Researcher: The target is a four-helix bundle copper-binding protein from Pseudomonas, or possibly one domain of it: MNEEHRFQSCIAACSSCATACESCMAACLSEERAATLTRCIQLCRDCADICHSCASLMIRESEYASAMCHVCLVVCIDCGEECAVHGNNHCQECARACQLCAEECELMADWHGAAPLP

The starting design is a 67-residue minibinder: MADDLEKLLRRLIKDFSPDEQRALILVYAIIKRRAEAGNKKRAKELIEALEEIIEAFEEKKEKKKKK

Modelled complex:
Amino acid sequence: MNEEHRFQSCIAACSSCATACESCMAACLSEERAATLTRCIQLCRDCADICHSCASLMIRESEYASAMCHVCLVVCIDCGEECAVHGNNHCQECARACQLCAEECELMADWHGAAPLP
Amino acid sequence: MADDLEKLLRRLIKDFSPDEQRALILVYAIIKRRAEAGNKKRAKELIEALEEIIEAFEEKKEKKKKK
């Protein structure tokens, strides 16, 4: 229930998702059939970049962090959906991380945290 | 409509913090990639989110310019 814990949870989820997406991208590029994973690689790059940026804005207390979480939610949904259709273990792991991050970003976008009243 | 948004963003970007600037440039790049890939629904959702940020910024800028 502490608003500070909700920010910390979203920051952690974004950071973990960014790491998972970067790891997935690297693993996809090492695959013998990497060309079949081109869209997955592109979406993972976007997701990692936006998750890093969103976490940074939250840590720095930017007044626009909540709106950026909405962007992150949309990007994570796309990336998670793309990764989920590939049977590769690293893609399935990334899809799970994207799902969790999207859930935290949705909550953060609906909550402003710092000004509950009046 | 994307060209109009790019022009507006380029005009306003210097008034955002460096981290906010990088975030906005990244969002715009992602919007372009979604539109070029034919994913118009996602591009539109992202454009709406970016427009909300710009509108909030412009409202604050108008309050500062009162004379």
């Amino acid at each position: 229930m502490n608003e500070e814990h909700r920010f910390q949870s979203c920051i952690a989820a974004c950071s973990s998702c960014a790491t998972a997406c970067e790891s997935c991208m690297a693993a996809c590029l090492s695959e013998e059939r990497a060309a079949t994973l081109t869209r997955c690689i592109q979406l993972c790059r976007d997701c990692a970049d936006i998750c890093h940026s969103c976490a940074s804005l939250m840590i720095r207390e930017s007044e626009y962090a909540s709106a950026m979480c909405h962007v992150c939610l949309v990007v994570c949904i796309d990336c998670g959906e793309e990764c989920a259709v590939h049977g590769n273990n690293h893609c399935q792991e990334c899809a799970r991380a994207c799902q969790l991050c999207a859930e935290e970003c949705e909550l953060m976008a609906d909550w402003h945290g710092a000004a509950p009243l009046p | 409509m994307a060209d109009d948004l790019e022009k507006l963003l380029r005009r306003l970007i210097k008034d955002f913090s460096p981290d906010e600037q990088r975030a906005l440039i990244l969002v715009y790049a992602i919007i372009k990639r979604r539109a070029e890939a034919g994913n118009k629904k996602r591009a539109k959702e992202l454009i709406e989110a970016l427009e909300e940020i710009i509108e909030a910024f412009e409202e604050k800028k108008e309050k500062k310019k009162k004379k």

Where do they meet?

Modeller: On a mostly helical face of the target. All structures and binding outcomes here are computed, not measured. The target's Ile50, Tyr64, Ala67, Met68, Val71, Val74 and Val75 form a largely nonpolar patch, bordered by charged residues such as Asp46, Arg60, Glu63 and Asp78. The binder covers it with its second and third helices and the loop before the second.

Researcher: What comes of changing the binder's alanine 56 to isoleucine and phenylalanine 57 to alanine?

Modeller: Predicted affinity is higher, and this becomes the working design. In the third helix, Ala56 only grazes the target's Tyr64, whereas Ile56 rests against it, and Ala57 still touches that ring. The binder's Ile53 also gains the target's Met68. Redistributing the bulk may improve the fit, though neither substitution can be credited alone.

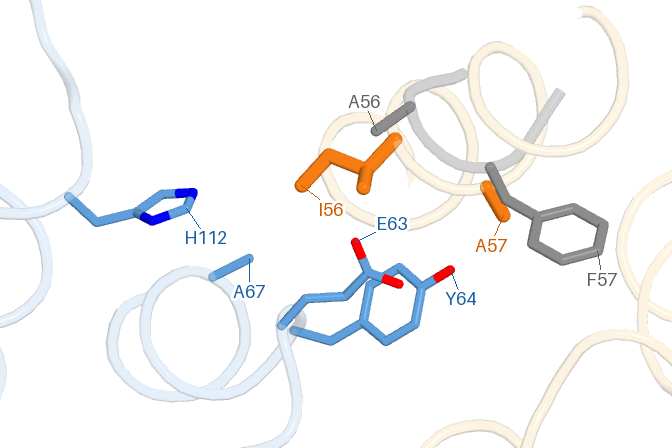
Alanine 56 to isoleucine and phenylalanine 57 to alanine near the target's Tyr64, with old side chains gray, new ones orange and target residues blue. Each close-up shows one of several predicted models, with close polar atoms joined by dashes; the text follows the consensus of the predictions, so the two can differ.

Researcher: And phenylalanine 16 to leucine, valine 27 to phenylalanine and glutamate 45 to glutamine?

Modeller: That design ranks worse. Leu16 in the loop keeps the target's Tyr64, and Gln45 in the third helix keeps its Val74. In the second helix, Val27 touches the target's Met68 and Val71, but Phe27 retains only Val71. The ring may be too bulky there, although the cause isn't isolated.

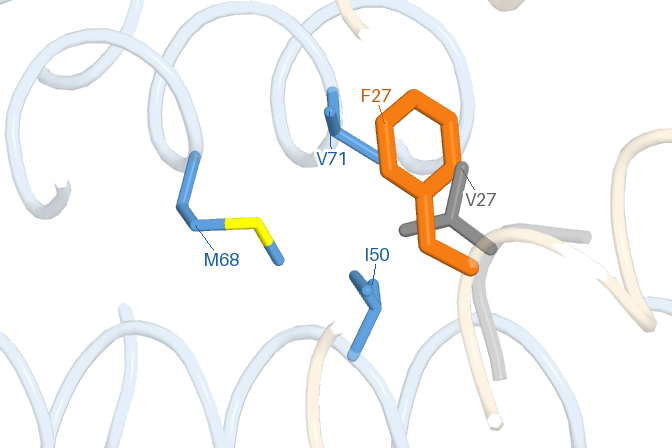
Valine 27 to phenylalanine, with the target's Ile50, Met68 and Val71.

Researcher: What about isoleucine 30 to lysine?

Modeller: It scores far below the working design, with no reliable bound arrangement. Ile30, in the second helix, lies against the target's Asp46, Ile50 and Val75. Lysine might seem a partner for the aspartate, but burying its charge beside two nonpolar side chains is probably costly.

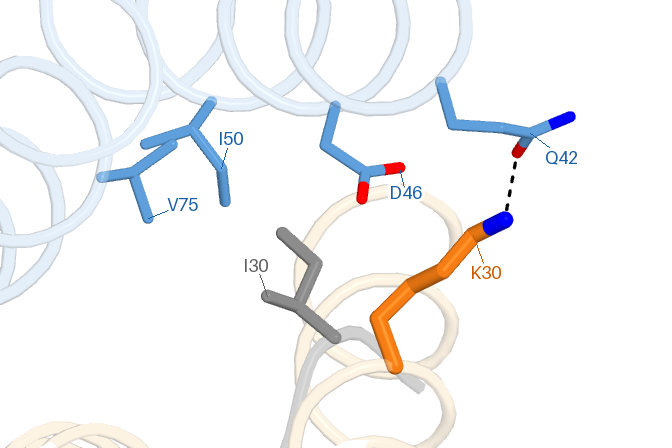
Isoleucine 30 to lysine, with the target's Gln42, Asp46, Ile50 and Val75.

Researcher: How does aspartate 15 to tyrosine fare?

Modeller: It is a better predicted binder and is carried forward. Asp15, in the loop, has no lasting contact, while Tyr15 hydrogen-bonds through its backbone to the target's Tyr64. Since aspartate has the same backbone atoms, the new side chain presumably helps indirectly, perhaps by settling the loop.

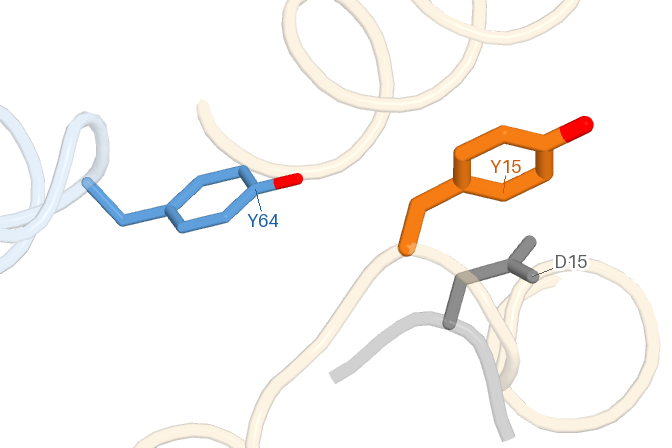
Aspartate 15 to tyrosine, with the target's Tyr64.

Researcher: Next door, phenylalanine 16 to tryptophan?

Modeller: Predicted affinity is much lower, so Phe16 stays. Both rings contact the target's Tyr64, but with tryptophan the backbone hydrogen bond from the binder's Tyr15 disappears. The larger ring may displace the loop.

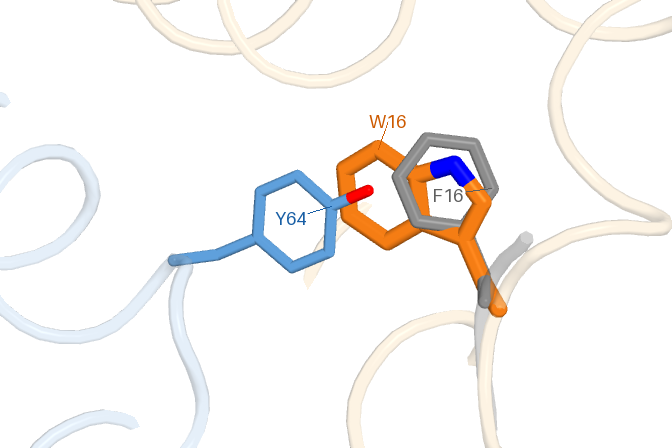
Phenylalanine 16 to tryptophan, with the target's Tyr64.

Researcher: Take alanine 23 to methionine with glutamate 52 to arginine.

Modeller: The pair ranks worse. Met23, in the second helix, adds the target's Tyr64 to alanine's contact with Met68. Arg52, in the third, trades a hydrogen bond to the target's His70 for contact with Ala67. The binder's Glu20 gains a hydrogen bond to Tyr64 and its Ile56 reaches the target's Glu63, but its Tyr15 and Phe16 lose Tyr64, and its Asp19 fits less closely against the target's Arg60. The loop end of the interface appears disturbed.

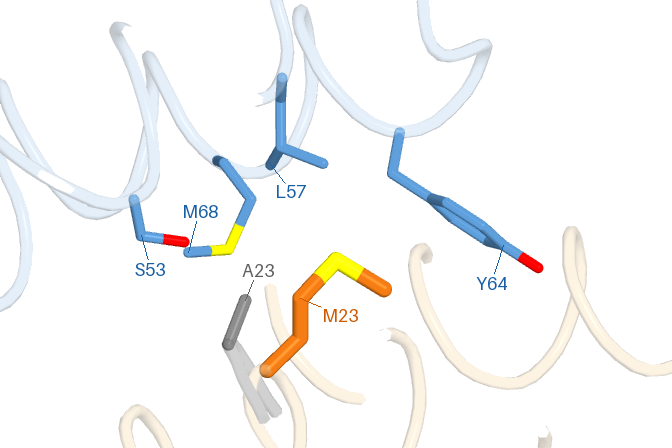
Alanine 23 to methionine, with the target's Ser53, Leu57, Tyr64 and Met68.

Researcher: What about glutamate 45 to glutamine, lysine 63 to arginine and lysine 66 to alanine, all in the third helix?

Modeller: This scores above the working design and replaces it. Gln45 keeps the target's Val74 while shedding a negative charge near an acidic surface. Arg63 forms a salt bridge with the target's Glu63, where lysine has no stable partner, and position 66 has no regular contact either way. The binder's Arg33 also picks up the target's Gln42. Better charge matching is plausible, but the credit belongs to the set.

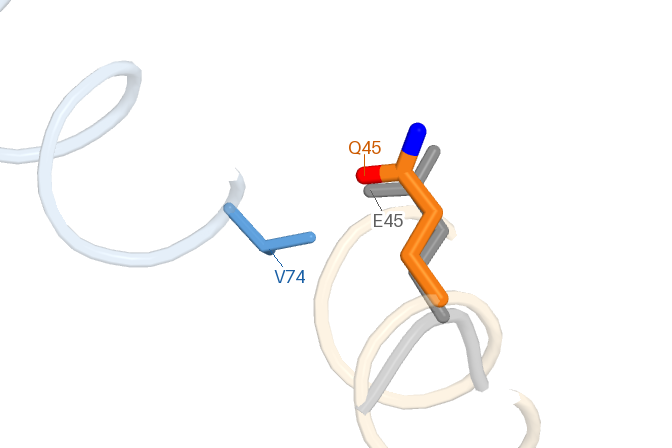
Glutamate 45 to glutamine, with the target's Val74.

Researcher: Then leucine 26 to glutamine, isoleucine 30 to valine and glutamate 52 to arginine?

Modeller: That is a much poorer predicted binder. In the second helix, Gln26 keeps the target's Asp49 but exchanges Ile50 for a hydrogen bond to Ser53, and the shorter Val30 misses the target's Val75. Arg52 gives up His70 on the target and finds no lasting replacement. The binder's Tyr15 hydrogen bond and Arg63 salt bridge go too. Thinner nonpolar packing may contribute.

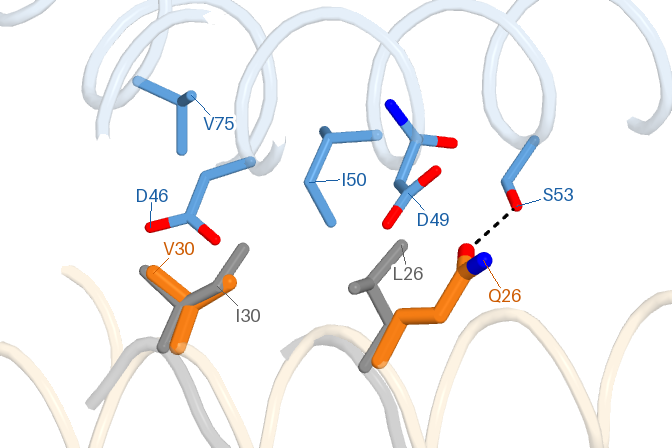
Isoleucine 30 to valine and leucine 26 to glutamine, with the target's Asp46, Asp49, Ile50, Ser53 and Val75.

Researcher: And glutamate 52 to arginine with lysine 65 to alanine?

Modeller: It ranks about level, and the working design stands. Arg52 loses the hydrogen bond to the target's His70 and merely brushes its Ala67 and His112. Position 65, late in the third helix, has no consistent contact before or after. That hydrogen bond seems to add little.

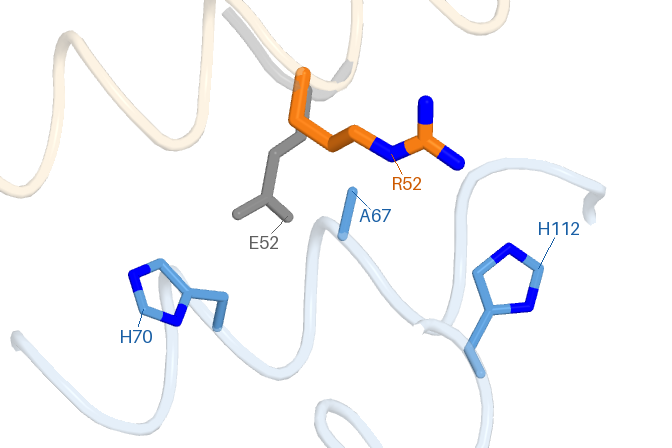
Glutamate 52 to arginine, with the target's Ala67, His70 and His112.

Researcher: How do alanine 23 to methionine and glutamate 52 to arginine do on the current working design?

Modeller: Predicted affinity is lower here too. Met23 again reaches the target's Tyr64 as well as Met68, and Arg52 moves from its His70 to Ala67. The binder loses the hydrogen bonds from Tyr15 to the target's Tyr64 and from Glu20 to its Ser62, and Asp19 fits less closely against its Arg60. These losses cluster near position 23, casting suspicion on the methionine.

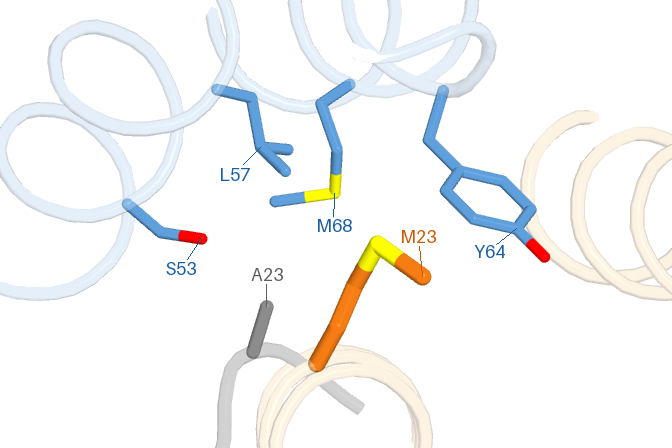
Alanine 23 to methionine, with the target's Ser53, Leu57, Tyr64 and Met68.

Researcher: What happens with isoleucine 30 to valine and isoleucine 53 to leucine?

Modeller: The design ranks far worse. Val30 again falls short of the target's Val75, and the binder's Leu26 loses the target's Ile50. Leu53, in the third helix, touches the same target residues as isoleucine: Tyr64, Ala67 and Met68. Both substitutions are conservative, so exact shape seems to matter, although their effects can't be separated.

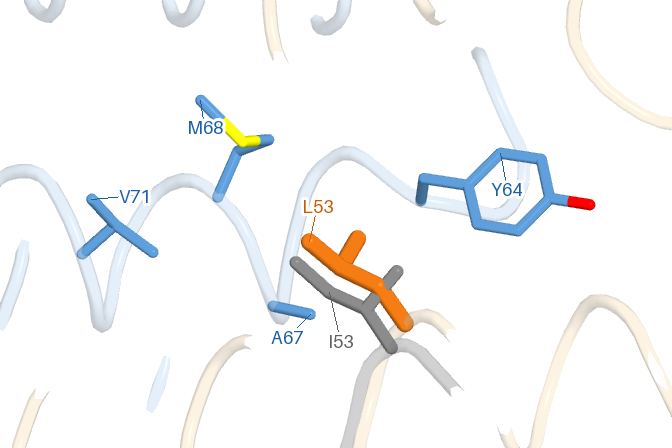
Isoleucine 53 to leucine, with the target's Tyr64, Ala67, Met68 and Val71.

Researcher: And glutamate 52 to arginine by itself?

Modeller: Predicted affinity is essentially unchanged, so Glu52 remains. Arginine loses the bond to the target's His70 and only skims its Ala67. This position accepts either charge, which suggests that the accompanying substitutions account for the earlier declines.

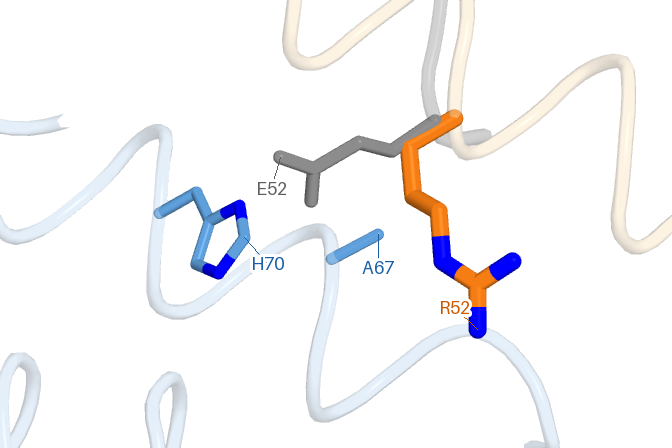
Glutamate 52 to arginine, with the target's Ala67 and His70.

Researcher: What of arginine 33 to lysine with alanine 57 to valine?

Modeller: It is a far poorer predicted binder, and its placement on the target is uncertain. Arg33, in the second helix, touches the target's Gln42 and forms a salt bridge with its Asp46, while Ala57 sits against its Tyr64. Lysine offers less reach and fewer hydrogen bond donors, and branched valine may fit awkwardly beside the ring. Either could be responsible.

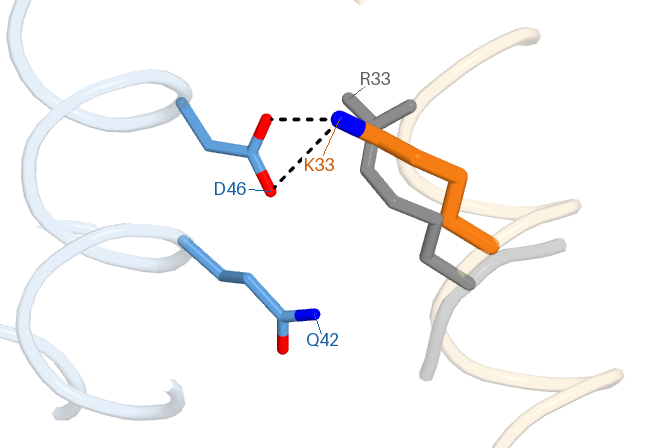
Arginine 33 to lysine, with the target's Gln42 and Asp46.

Researcher: Leucine 46 to valine with isoleucine 56 to phenylalanine?

Modeller: This scores far below the working design and yields no trustworthy complex. In the third helix, Leu46 covers the target's Val71 and Val74, and Ile56 meets its Tyr64. Shortening one could leave a gap and enlarging the other could cause crowding, but there are no dependable new contacts to check.

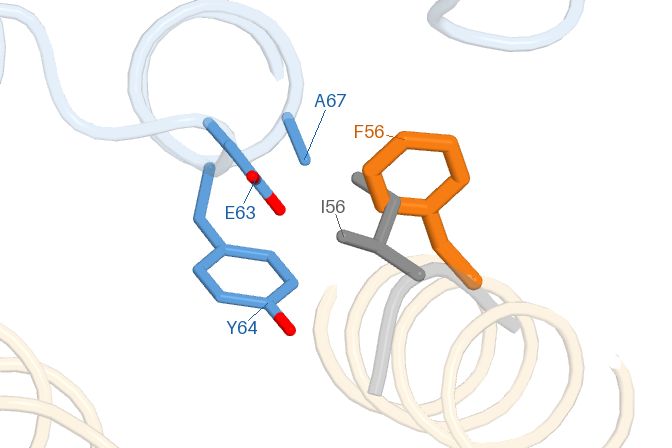
Isoleucine 56 to phenylalanine, with the target's Glu63, Tyr64 and Ala67.

Researcher: What does alanine 23 to methionine do alone?

Modeller: It ranks worse and is dropped. Methionine keeps the target's Met68 and adds Tyr64, with no contacts lost elsewhere, so the contacts don't explain the decline. All the designs carrying it do worse, suggesting that the space suits a small side chain.

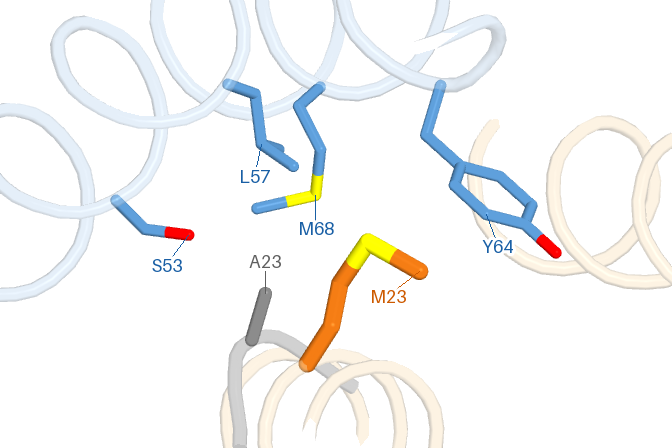
Alanine 23 to methionine, with the target's Ser53, Leu57, Tyr64 and Met68.

Researcher: How about leucine 26 to isoleucine and isoleucine 56 to valine?

Modeller: The result scores about even with the working design, which is kept. Ile26 holds the target's Asp49, but both it and the binder's Ile30 lose the target's Ile50. Val56 keeps the target's Tyr64 and adds Glu63. Either these positions allow similar aliphatic residues, or a gain offsets a loss.

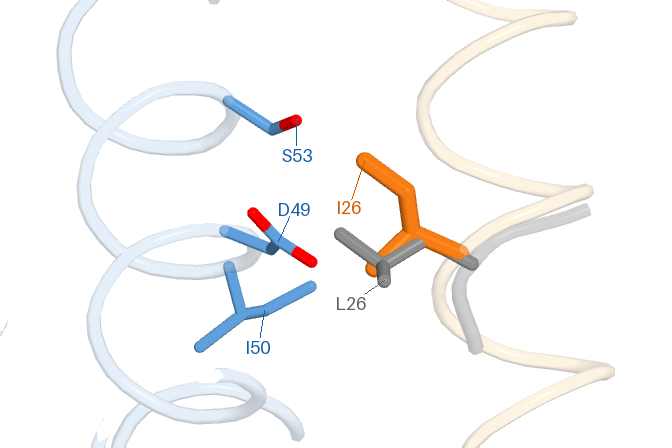
Leucine 26 to isoleucine, with the target's Asp49, Ile50 and Ser53.

Researcher: And glutamate 20 to tryptophan, glutamate 52 to tyrosine and arginine 63 to histidine?

Modeller: Predicted affinity is far lower. Trp20, early in the second helix, keeps the hydrogen bond to the target's Ser62 and spreads over its Leu57, Tyr64 and Met68. Tyr52 leaves the target's His70 for Ala67 and Ala114, hydrogen-bonding to the backbone of Gly113 and Ala114. His63 loses the salt bridge to the target's Glu63. Although the binder's Lys60 gains Tyr64, its Tyr15 and Ile53 lose that ring and its Ala23 loses Met68. The new aromatics may gain their contacts by displacing better ones.

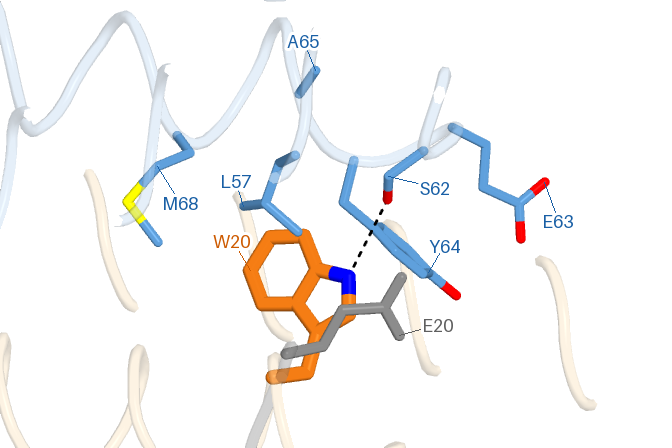
Glutamate 20 to tryptophan, with the target's Leu57, Ser62, Glu63, Tyr64, Ala65 and Met68.

Researcher: Which design is best overall?

Modeller: The working design with Tyr15, Gln45, Ile56, Ala57, Arg63 and Ala66. It ranks far better than the start, and its interface is predicted with confidence. Its sequence is: MADDLEKLLRRLIKYFSPDEQRALILVYAIIKRRAEAGNKKRAKQLIEALEEIIEIAEEKKERKKAK

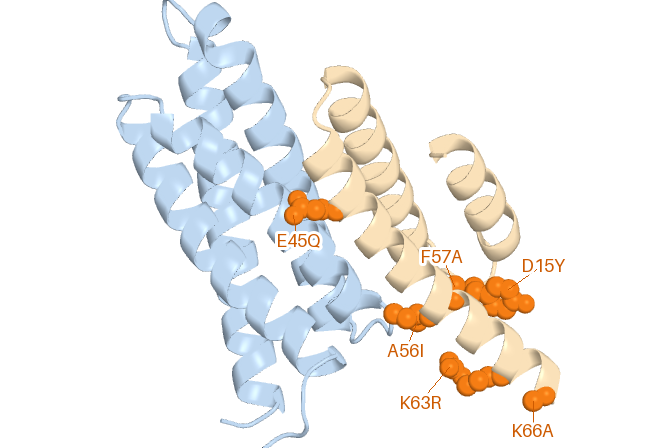
The whole final complex, with the target pale blue, the binder pale orange and side chains that differ from the start as orange spheres.

Researcher: So what does this target want from a binder?

Modeller: The predictions favor a close fit around the target's Tyr64, supplied by the binder's Tyr15 backbone, Phe16, Glu20, Ile53, a branched aliphatic residue at 56 and Ala57. Along the rest of the nonpolar patch, they favor a small residue at binder position 23, leucine or isoleucine at 26, and Val27, Ile30 and Leu46.

At the rim, the favored design matches charges. Its Arg33, Arg34 and Arg42 meet the target's Asp46, Asp78 and Glu81, its Lys60 and Arg63 meet the target's Glu63, and its Asp19 meets the target's Arg60. Binder position 52 takes glutamate or arginine.

The clearest things to avoid in the binder are lysine at 30, tryptophan at 16 and methionine at 23. Shorter side chains at 30 or 46 and large rings at 20, 27 or 56 are also suspect, though they appear only alongside other substitutions.